# Nanobody substitutions against an Mrr domain protein

The target was a protein containing a type IV restriction endonuclease Mrr domain, and the sequence used may be only one domain of it. The site combined a helical surface with neighbouring loops, including the chain's N-terminus.

Target sequence: MSKEMRKGTDFEQDTADFFAAVLGDDRIERRVKHGHNDRGDIAGLYVRGKRTVVECKNCNEMRLSDWVNQAEEERLNDDAEFGVVVHKRRGCGQKKFGQNYCTMTLETFAAIIAGAHELLEECNAD

Starting nanobody (VHH): QVQLAETGGGLVQPGGARTLSCAASESVIHMKNLGWYRQAPGKPRELVAEISVKGKTNYGDSLKGRFTISRDNAANTVNLQMNNLAPEDTALYYCNAEQYVGGYLRDYWGQGTQVTVSS

The predicted pose of the binder on its target:
């Protein structure tokens, strides 16, 4: 049984739909733009109970350093615990959406594993 | 495997109304998209209505305004309200669900329910 071609959506909406479906949380949504104070492209995402900022990039050229720095600034603007970049991998449309990239600093990844950035400092107290 | 079961088909008089319901074997909050499609004999299957996990709706070009799709996450169903039915709406109506499995989006289909509008 074949299916009619669906009208396309933008990358940010596809990202929100992906998280909402796989996490079973329909309160995760695309963030509406409000001027210059950027807080990422996805609202309502929590990791281990901590607010998480997502910056979405659908660009031909990978600018990972710039994107990660942007996500960090957005994290601070939103007073969030984690910030990550979700970005387009060639060939990964809606049918393979979970195969797109998620990029973060090693420190952010360690903090997610630990549950918060502050928990990393306790490991180094001595 | 998601199982989908349509109900609500049958014979209806022109100008009448009917609600189709589709029950899913897994929680519909995990379905990226839910929809209704129809196929009349000798014609290609066409979109009737679809609704995203976020509640955004999309309707087939000729059906807008007469048909309304809704999803009920608590009842685990997707419903199609059909109003002012005409003989041209006679078709086998299929429920569809899209779910991410192992990072890939898969389609699941019901067996279909017949709606027949007498002329």
């Amino acid at each position: 049984m074949s299916k009619e071609m669906r009208k396309g959506t933008d990358f940010e909406q596809d990202t929100a739909d992906f998280f909402a479906a796989v996490l079973g949380d329909d309160r995760i949504e695309r963030r509406v733009k409000h001027g210059h104070n950027d807080r990422g492209d996805i609202a309502g995402l929590y990791v281990r109970g901590k607010r998480t900022v997502v910056e979405c990039k659908n660009c031909n050229e990978m600018r990972l350093s710039d994107w990660v720095n942007q996500a960090e600034e957005e994290r601070l603007n939103d007073d969030a615990e984690f910030g990550v970049v979700v970005h387009k991998r060639r060939g990964c449309g809606q049918k393979k959406f979970g195969q797109n990239y998620c990029t973060m600093t090693l420190e952010t990844f360690a903090a997610i594993i630990a549950g918060a950035h502050e928990l990393l400092e306790e490991c180094n107290a001595d | 495997q998601v199982q989908l079961a349509e109900t609500g088909g049958g014979l209806v008089q022109p100008g009448g109304a009917r609600t189709l319901s589709c029950a899913a074997s897994e929680s519909v909050i995990h379905m990226k998209n839910l929809g209704w499609y129809r196929q009349a004999p000798g014609k290609p299957r066409e979109l009737v209505a679809e609704i995203s996990v976020k509640g955004k709706t999309n309707y087939g070009d000729s059906l807008k305004g007469r048909f309304t799709i809704s999803r009920d996450n608590a009842a685990n169903t997707v419903n199609l309200q059909m109003n002012n039915l005409a003989p041209e709406d006679t078709a086998l109506y299929y429920c569809n669900a899209e779910q991410y499995v192992g990072g890939y989006l898969r389609d699941y289909w019901g067996q279909g329910t017949q709606v027949t509008v007498s002329s």

The site comprised target residues Met1, Lys3 and Arg6, much of the stretch from Gln13 to Glu29, and Lys95 with its neighbours from Gln94 to Gln99. Numbering runs sequentially along each chain, without an antibody scheme. All structures and outcomes here were computed, and none was tested in the lab.

Each trial made substitutions in the best nanobody so far, called the baseline, and was compared with it.

## 1. Tyr100→Lys + Tyr104→Phe

In CDR3, Tyr100 lay against target Phe18, Val22 and Phe97 and hydrogen-bonded to the target's Gln94 backbone, while Tyr104 rested on target Lys96. The pair was predicted to be strongly deleterious, and no reliable binding arrangement emerged. Putting a charge among hydrophobic side chains was the likelier cause, though the two substitutions were not separated.

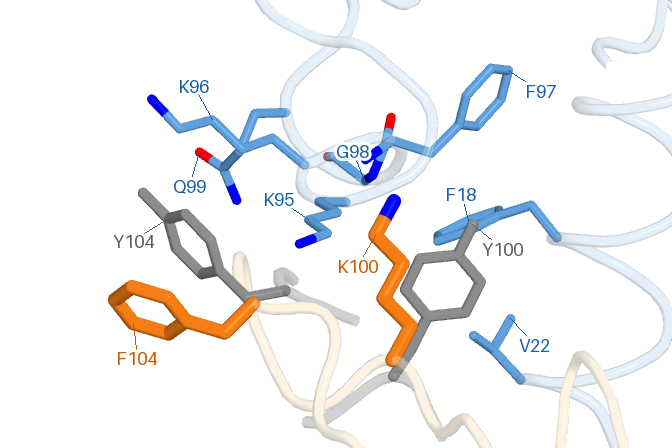
Tyr100→Lys + Tyr104→Phe overlaid on the baseline pose near target Phe18, Val22, Lys96 and Phe97, with old side chains gray, new ones orange and target residues blue. Each close-up shows one of several predicted models, with close polar atoms joined by dashes; the discussion ignores those that don't recur across predictions.

## 2. Val53→Ile + Lys54→Arg

In CDR2, Val53 touched target Asp17 and Ala20. Lys54 lay along target Asp26, Ile28 and Glu29, hydrogen-bonding to the backbone of the first two. This combination was predicted to be beneficial and became the baseline.

Ile53 covered target Ala20 and Ala21. Arg54 kept the backbone bonds, added one to target Ala16 and formed a salt bridge with target Asp17. Arginine can donate hydrogen bonds in several directions, which probably suited this acidic patch, but isoleucine may have contributed too.

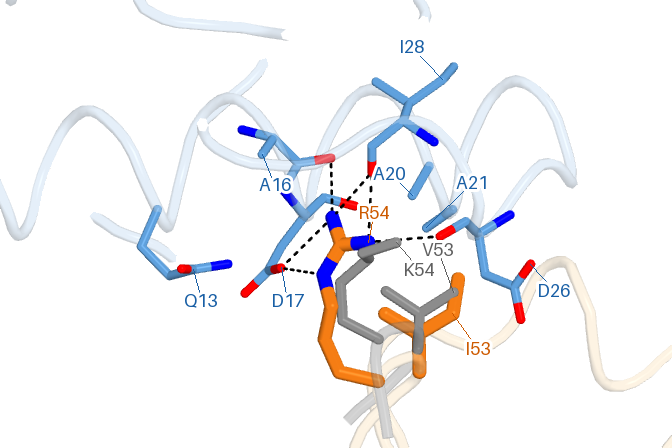
Val53→Ile + Lys54→Arg with target Ala16, Asp17, Ala20, Ala21, Asp26 and Ile28.

## 3. Tyr100→Glu + Gly103→Gln

Tyr100 occupied the target's hydrophobic patch, and Gly103 made a main-chain hydrogen bond with target Gly98. The substitutions were predicted to be highly deleterious, leaving the complex without a dependable model. Burying a carboxylate was probably costly, although glutamine could also have crowded the loop.

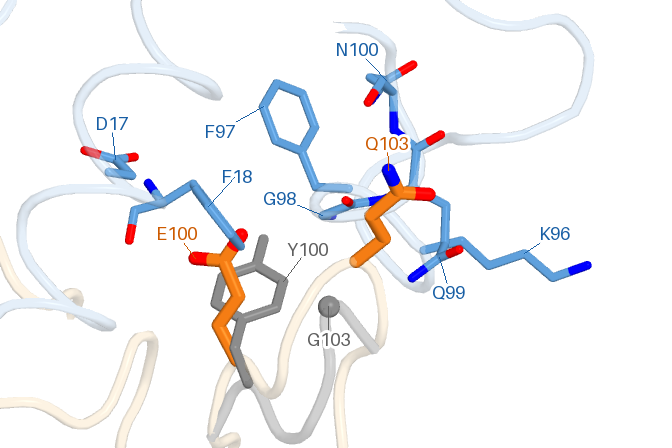
Tyr100→Glu + Gly103→Gln overlaid on the baseline pose near target Phe18, Phe97, Gly98 and Gln99.

## 4. Gly103→Ser

Gly103, having no side chain, held target Gly98 through its backbone alone. Serine was predicted to be beneficial and was carried forward.

Ser103 paired its backbone with target Phe97 and Gly98, made a further bond to the Gly98 backbone and hydrogen-bonded to target Gln99. Binder Gly102 and Tyr104 lost their Gln99 contacts. A small hydroxyl side chain apparently fitted where it could bond to the target's edge.

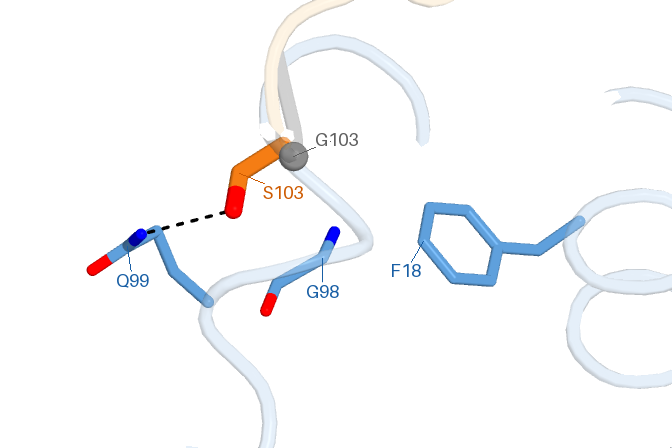
Gly103→Ser with target Phe18, Gly98 and Gln99.

## 5. Arg54→Lys + Tyr104→Glu

Arg54 linked target Asp17 with the backbone of Ala16, Asp26 and Ile28, and Tyr104 leaned on target Lys96. The result was predicted to be deleterious.

Lys54 retained only the Asp26 bond. Glu104 merely grazed target Lys95 and Lys96 despite their opposite charge, and binder Ser103 lost one bond to the target's Gly98 backbone. Either loop could have accounted for the decline.

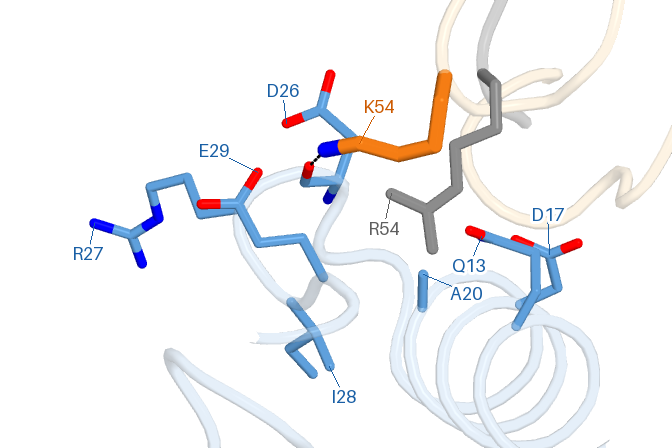
Arg54→Lys with target Asp17, Asp26, Ile28 and Glu29.

## 6. Ile53→Phe + Arg54→Ile

Ile53 sat on target Asp17, Ala20 and Ala21, beside Arg54's hydrogen-bond network. Replacing both was predicted to be strongly deleterious, and the nanobody's placement became uncertain. Isoleucine's side chain cannot donate hydrogen bonds, and phenylalanine may have been too large against the helix.

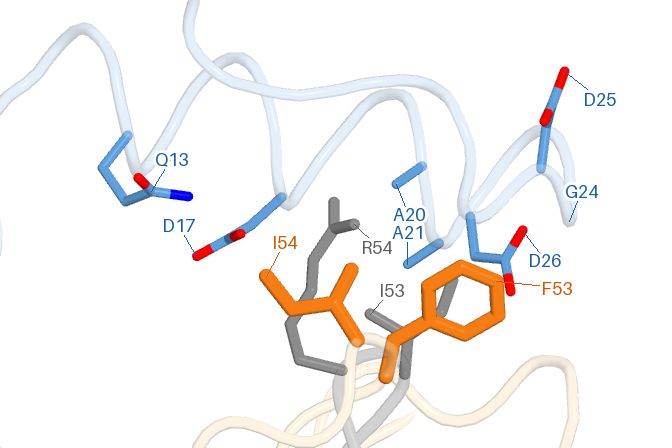
Ile53→Phe + Arg54→Ile with target Asp17, Ala20, Ala21 and Asp26.

## 7. Ile53→Tyr

Here Ile53, resting on the same helical residues, was changed alone. Tyrosine was predicted to be highly deleterious.

Tyr53 hydrogen-bonded to target Asp17 and reached Asp26, but left Ala21, while binder Arg54 lost its backbone bonds to target Ala16 and Asp26. The ring probably displaced its neighbour, so a new hydrogen bond came at the expense of existing ones.

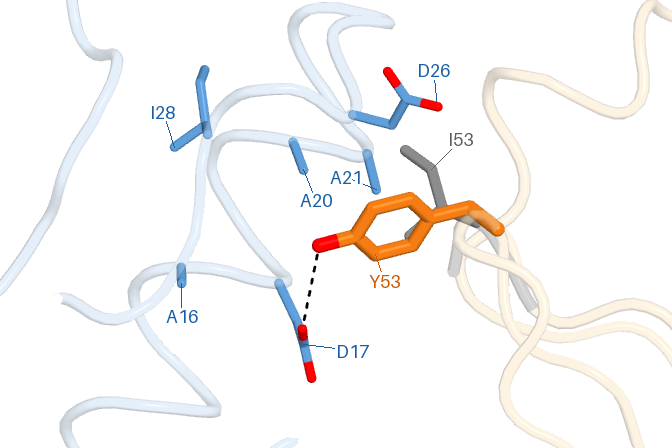
Ile53→Tyr with target Ala16, Asp17, Ala20, Ala21 and Asp26.

## 8. His30→Phe

His30 in CDR1 hydrogen-bonded to the backbone of target Ala21 and touched Gly24. The substitution was predicted to be neutral, so the baseline stood. Phe30 lay against target Leu23 and Gly24, and that nonpolar contact may have offset the missing bond.

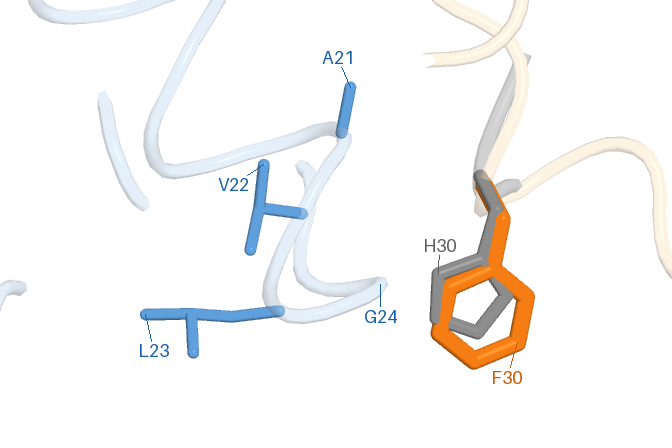
His30→Phe with target Ala21, Val22, Leu23 and Gly24.

## 9. Lys32→Asn + Gly102→Ser

Lys32 in CDR1 contacted target Asp17 and hydrogen-bonded to target Gln94, whereas Gly102 only brushed target Phe18. Together the changes were predicted to be strongly deleterious.

Asn32 made only faint contacts and Ser102 no lasting ones. Binder Ser103 lost bonds to the backbone of target Phe97 and Gly98. Asparagine may have been too short, or the loop may have needed glycine's flexibility.

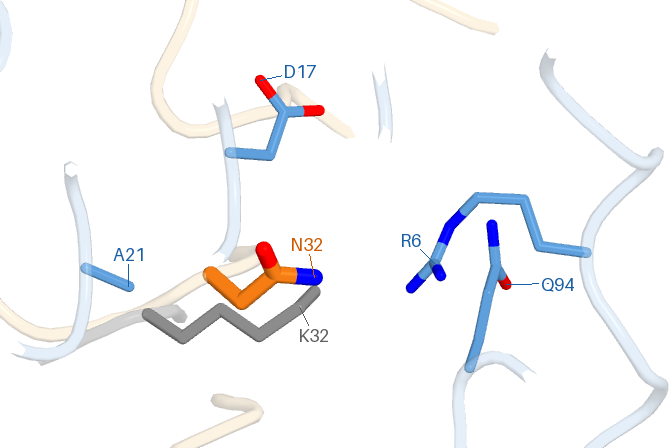
Lys32→Asn with target Arg6, Asp17, Ala21 and Gln94.

## 10. Lys32→Leu + Asn58→Tyr

Lys32 spanned target Asp17 and Gln94, while Asn58 in CDR2 had no consistent partner. This pair was predicted to be beneficial, and both substitutions entered the baseline.

Leu32 touched the same target residues without a hydrogen bond, suggesting that filling the space mattered more than charge. Tyr58 settled against target Arg6, a favourable kind of neighbour for an aromatic ring. Their separate contributions remained unknown.

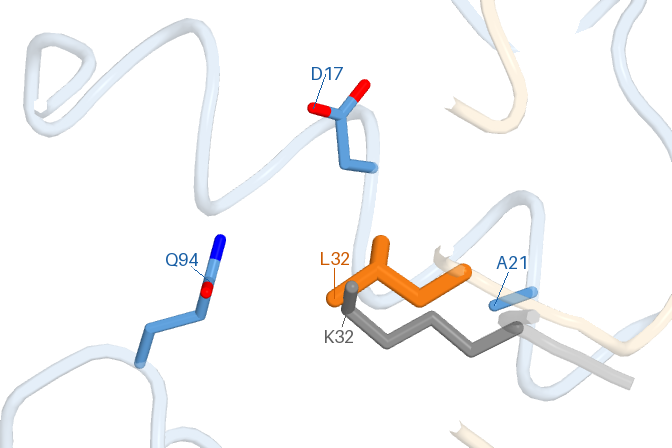
Lys32→Leu with target Asp17, Ala21 and Gln94.

## 11. Arg54→Tyr + Tyr104→Arg

Arg54 still held target Asp17 and the nearby backbone, and Tyr104 now contacted both target Lys96 and Gln99. The exchange was predicted to be highly deleterious.

Tyr54 lost the salt bridge and kept only the backbone bond to target Ile28. Arg104 put a positive charge beside target Lys96, and binder Leu32, Ile53 and Ser103 also shed contacts. Lost bonding and repulsion probably both contributed.

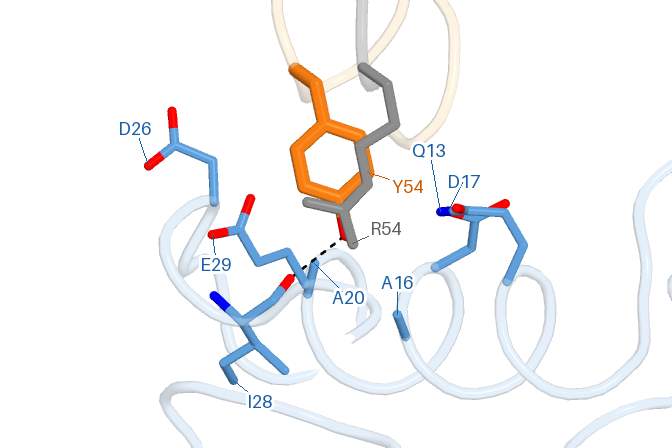
Arg54→Tyr with target Ala16, Asp17, Asp26 and Ile28.

## 12. Ile29→Arg + Asn33→Ser

In CDR1, Ile29 touched target Gly24, and Asn33 skimmed target Arg6 and Gln94. The outcome was predicted to be neutral, and neither change was kept. Arg29 still met Gly24, Ser33 remained marginal, and binder His30 gained contacts with target Val22 and Leu23. Both substituted positions seemed peripheral.

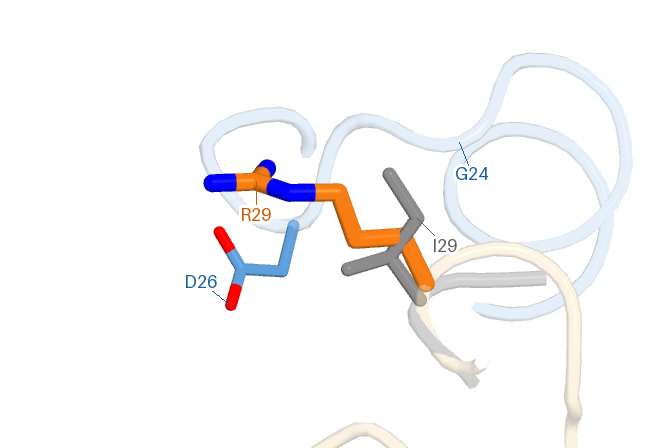
Ile29→Arg with target Gly24 and Asp26.

## 13. Ile29→Arg + His30→Phe

Both original residues contacted target Gly24, with His30 also bonded to the target's Ala21 backbone. The pair was predicted to be neutral and was not adopted.

Arg29 formed a salt bridge with target Asp26, and Phe30 spread over target Ala21 and Gly24 to Asp26. The added contacts did not explain the lack of gain, though exposed salt bridges often contribute little.

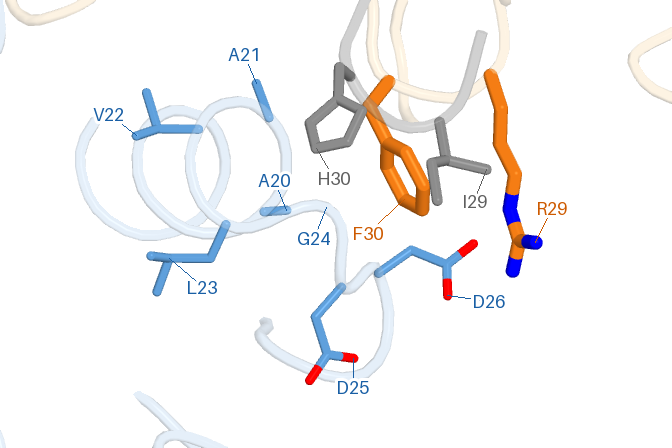
Ile29→Arg + His30→Phe with target Ala21, Gly24, Asp25 and Asp26.

## 14. Tyr100→Asn

Tyr100, nestled against target Phe18, Val22 and Phe97 and bonded to the Gln94 backbone, was now replaced alone. Asparagine was predicted to be strongly deleterious, with no trustworthy docked structure. Since even an uncharged replacement fared this way, losing the large ring plausibly explained the lysine and glutamate results as well.

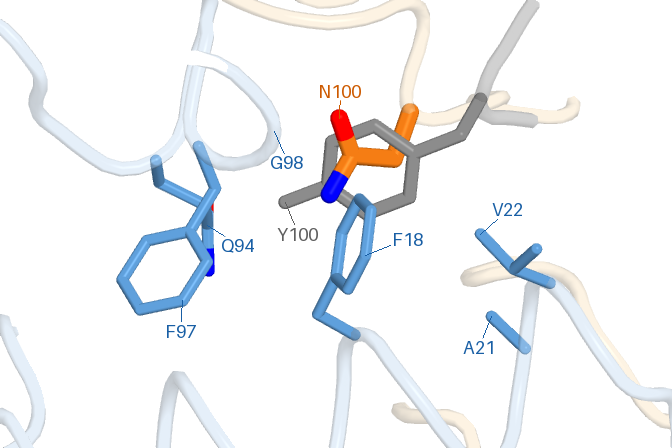
Tyr100→Asn overlaid on the baseline pose near target Phe18, Val22, Gln94 and Phe97.

## 15. His30→Phe + Asn33→Ser

His30 contacted target Ala21 and Gly24, while Asn33 hardly reached the target. Combining these substitutions was predicted to be neutral, leaving the baseline unchanged. Phe30 again met target Leu23 and Gly24, and Ser33 only grazed target Lys3 and Arg6, consistent with a tolerant edge of the interface.

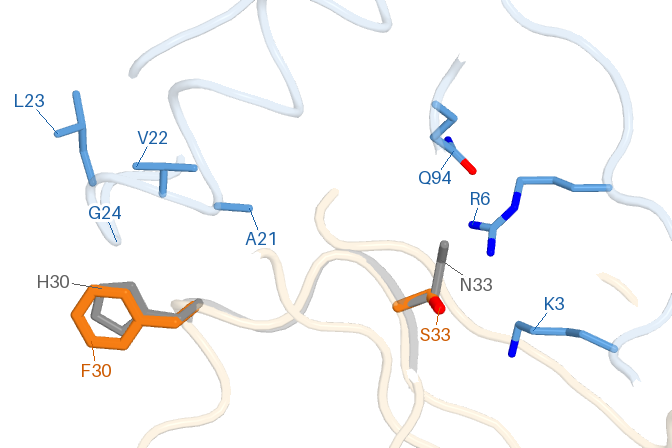
His30→Phe + Asn33→Ser with target Lys3, Arg6, Ala21, Leu23 and Gly24.

## 16. Asn33→Gln + Tyr104→Lys

Asn33 was loosely near target Arg6 and Gln94, and Tyr104 lay on target Lys96 and Gln99. This variant was predicted to be deleterious.

Gln33 stayed marginal. Lys104 kept Lys96 but lost Gln99, and binder Ser103 dropped a bond to the target's Gly98 backbone, as it had with glutamate or arginine at 104. The ring may have steadied this loop, though it was never replaced alone.

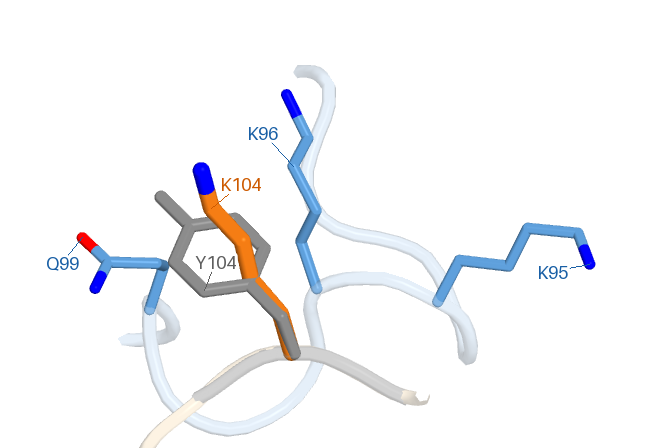
Tyr104→Lys with target Lys95, Lys96 and Gln99.

## 17. Tyr58→Glu + Glu98→Trp

Tyr58 rested on target Arg6, and Glu98 in CDR3 formed salt bridges with target Lys3 and Arg6. The combination was predicted to be neutral and was not retained.

Glu58 found no stable partner, while Trp98 contacted target Met5 and Lys95. Binder Glu50 lost its salt bridge to target Arg6, and binder Asn96 and Asp107 lost their bonds to target Lys3. Tryptophan's packing may have compensated, or these polar contacts may have been worth little.

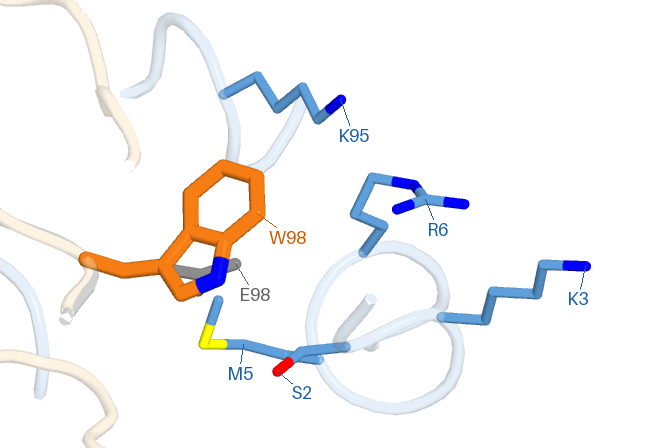
Glu98→Trp with target Lys3, Met5, Arg6 and Lys95.

## What the predictions favour at this site

The best design was the baseline from trial 10, carrying Lys32→Leu + Val53→Ile + Lys54→Arg + Asn58→Tyr + Gly103→Ser. It was predicted to be far better than the start, with a confidently modelled interface.

Final nanobody: QVQLAETGGGLVQPGGARTLSCAASESVIHMLNLGWYRQAPGKPRELVAEISIRGKTYYGDSLKGRFTISRDNAANTVNLQMNNLAPEDTALYYCNAEQYVGSYLRDYWGQGTQVTVSS

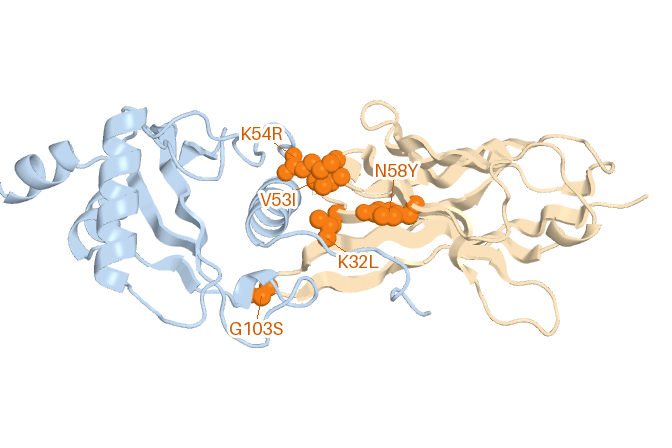
The final complex, with the target pale blue, the nanobody pale orange and side chains differing from the start as orange spheres.

The predictions favoured a large aromatic side chain at binder position 100, with tyrosine covering target Phe18, Val22 and Phe97. Nearby, they favoured a small hydroxyl at 103 to bond with target Gly98 and Gln99, probably supported by Gly102 and Tyr104. In CDR2, they favoured a compact aliphatic residue at 53 against the helix's alanines, and arginine at 54 to engage target Asp17 and the surrounding backbone. Binder Leu32 and Tyr58 were favoured as a pair.

Binder positions 29, 30 and 33 appeared more permissive, and the salt bridges to target Lys3 and Arg6 seemed replaceable. The changes to avoid were small polar or charged residues at 100 and bulky rings at 53 and, less certainly, giving up Arg54 or placing a charge at 104.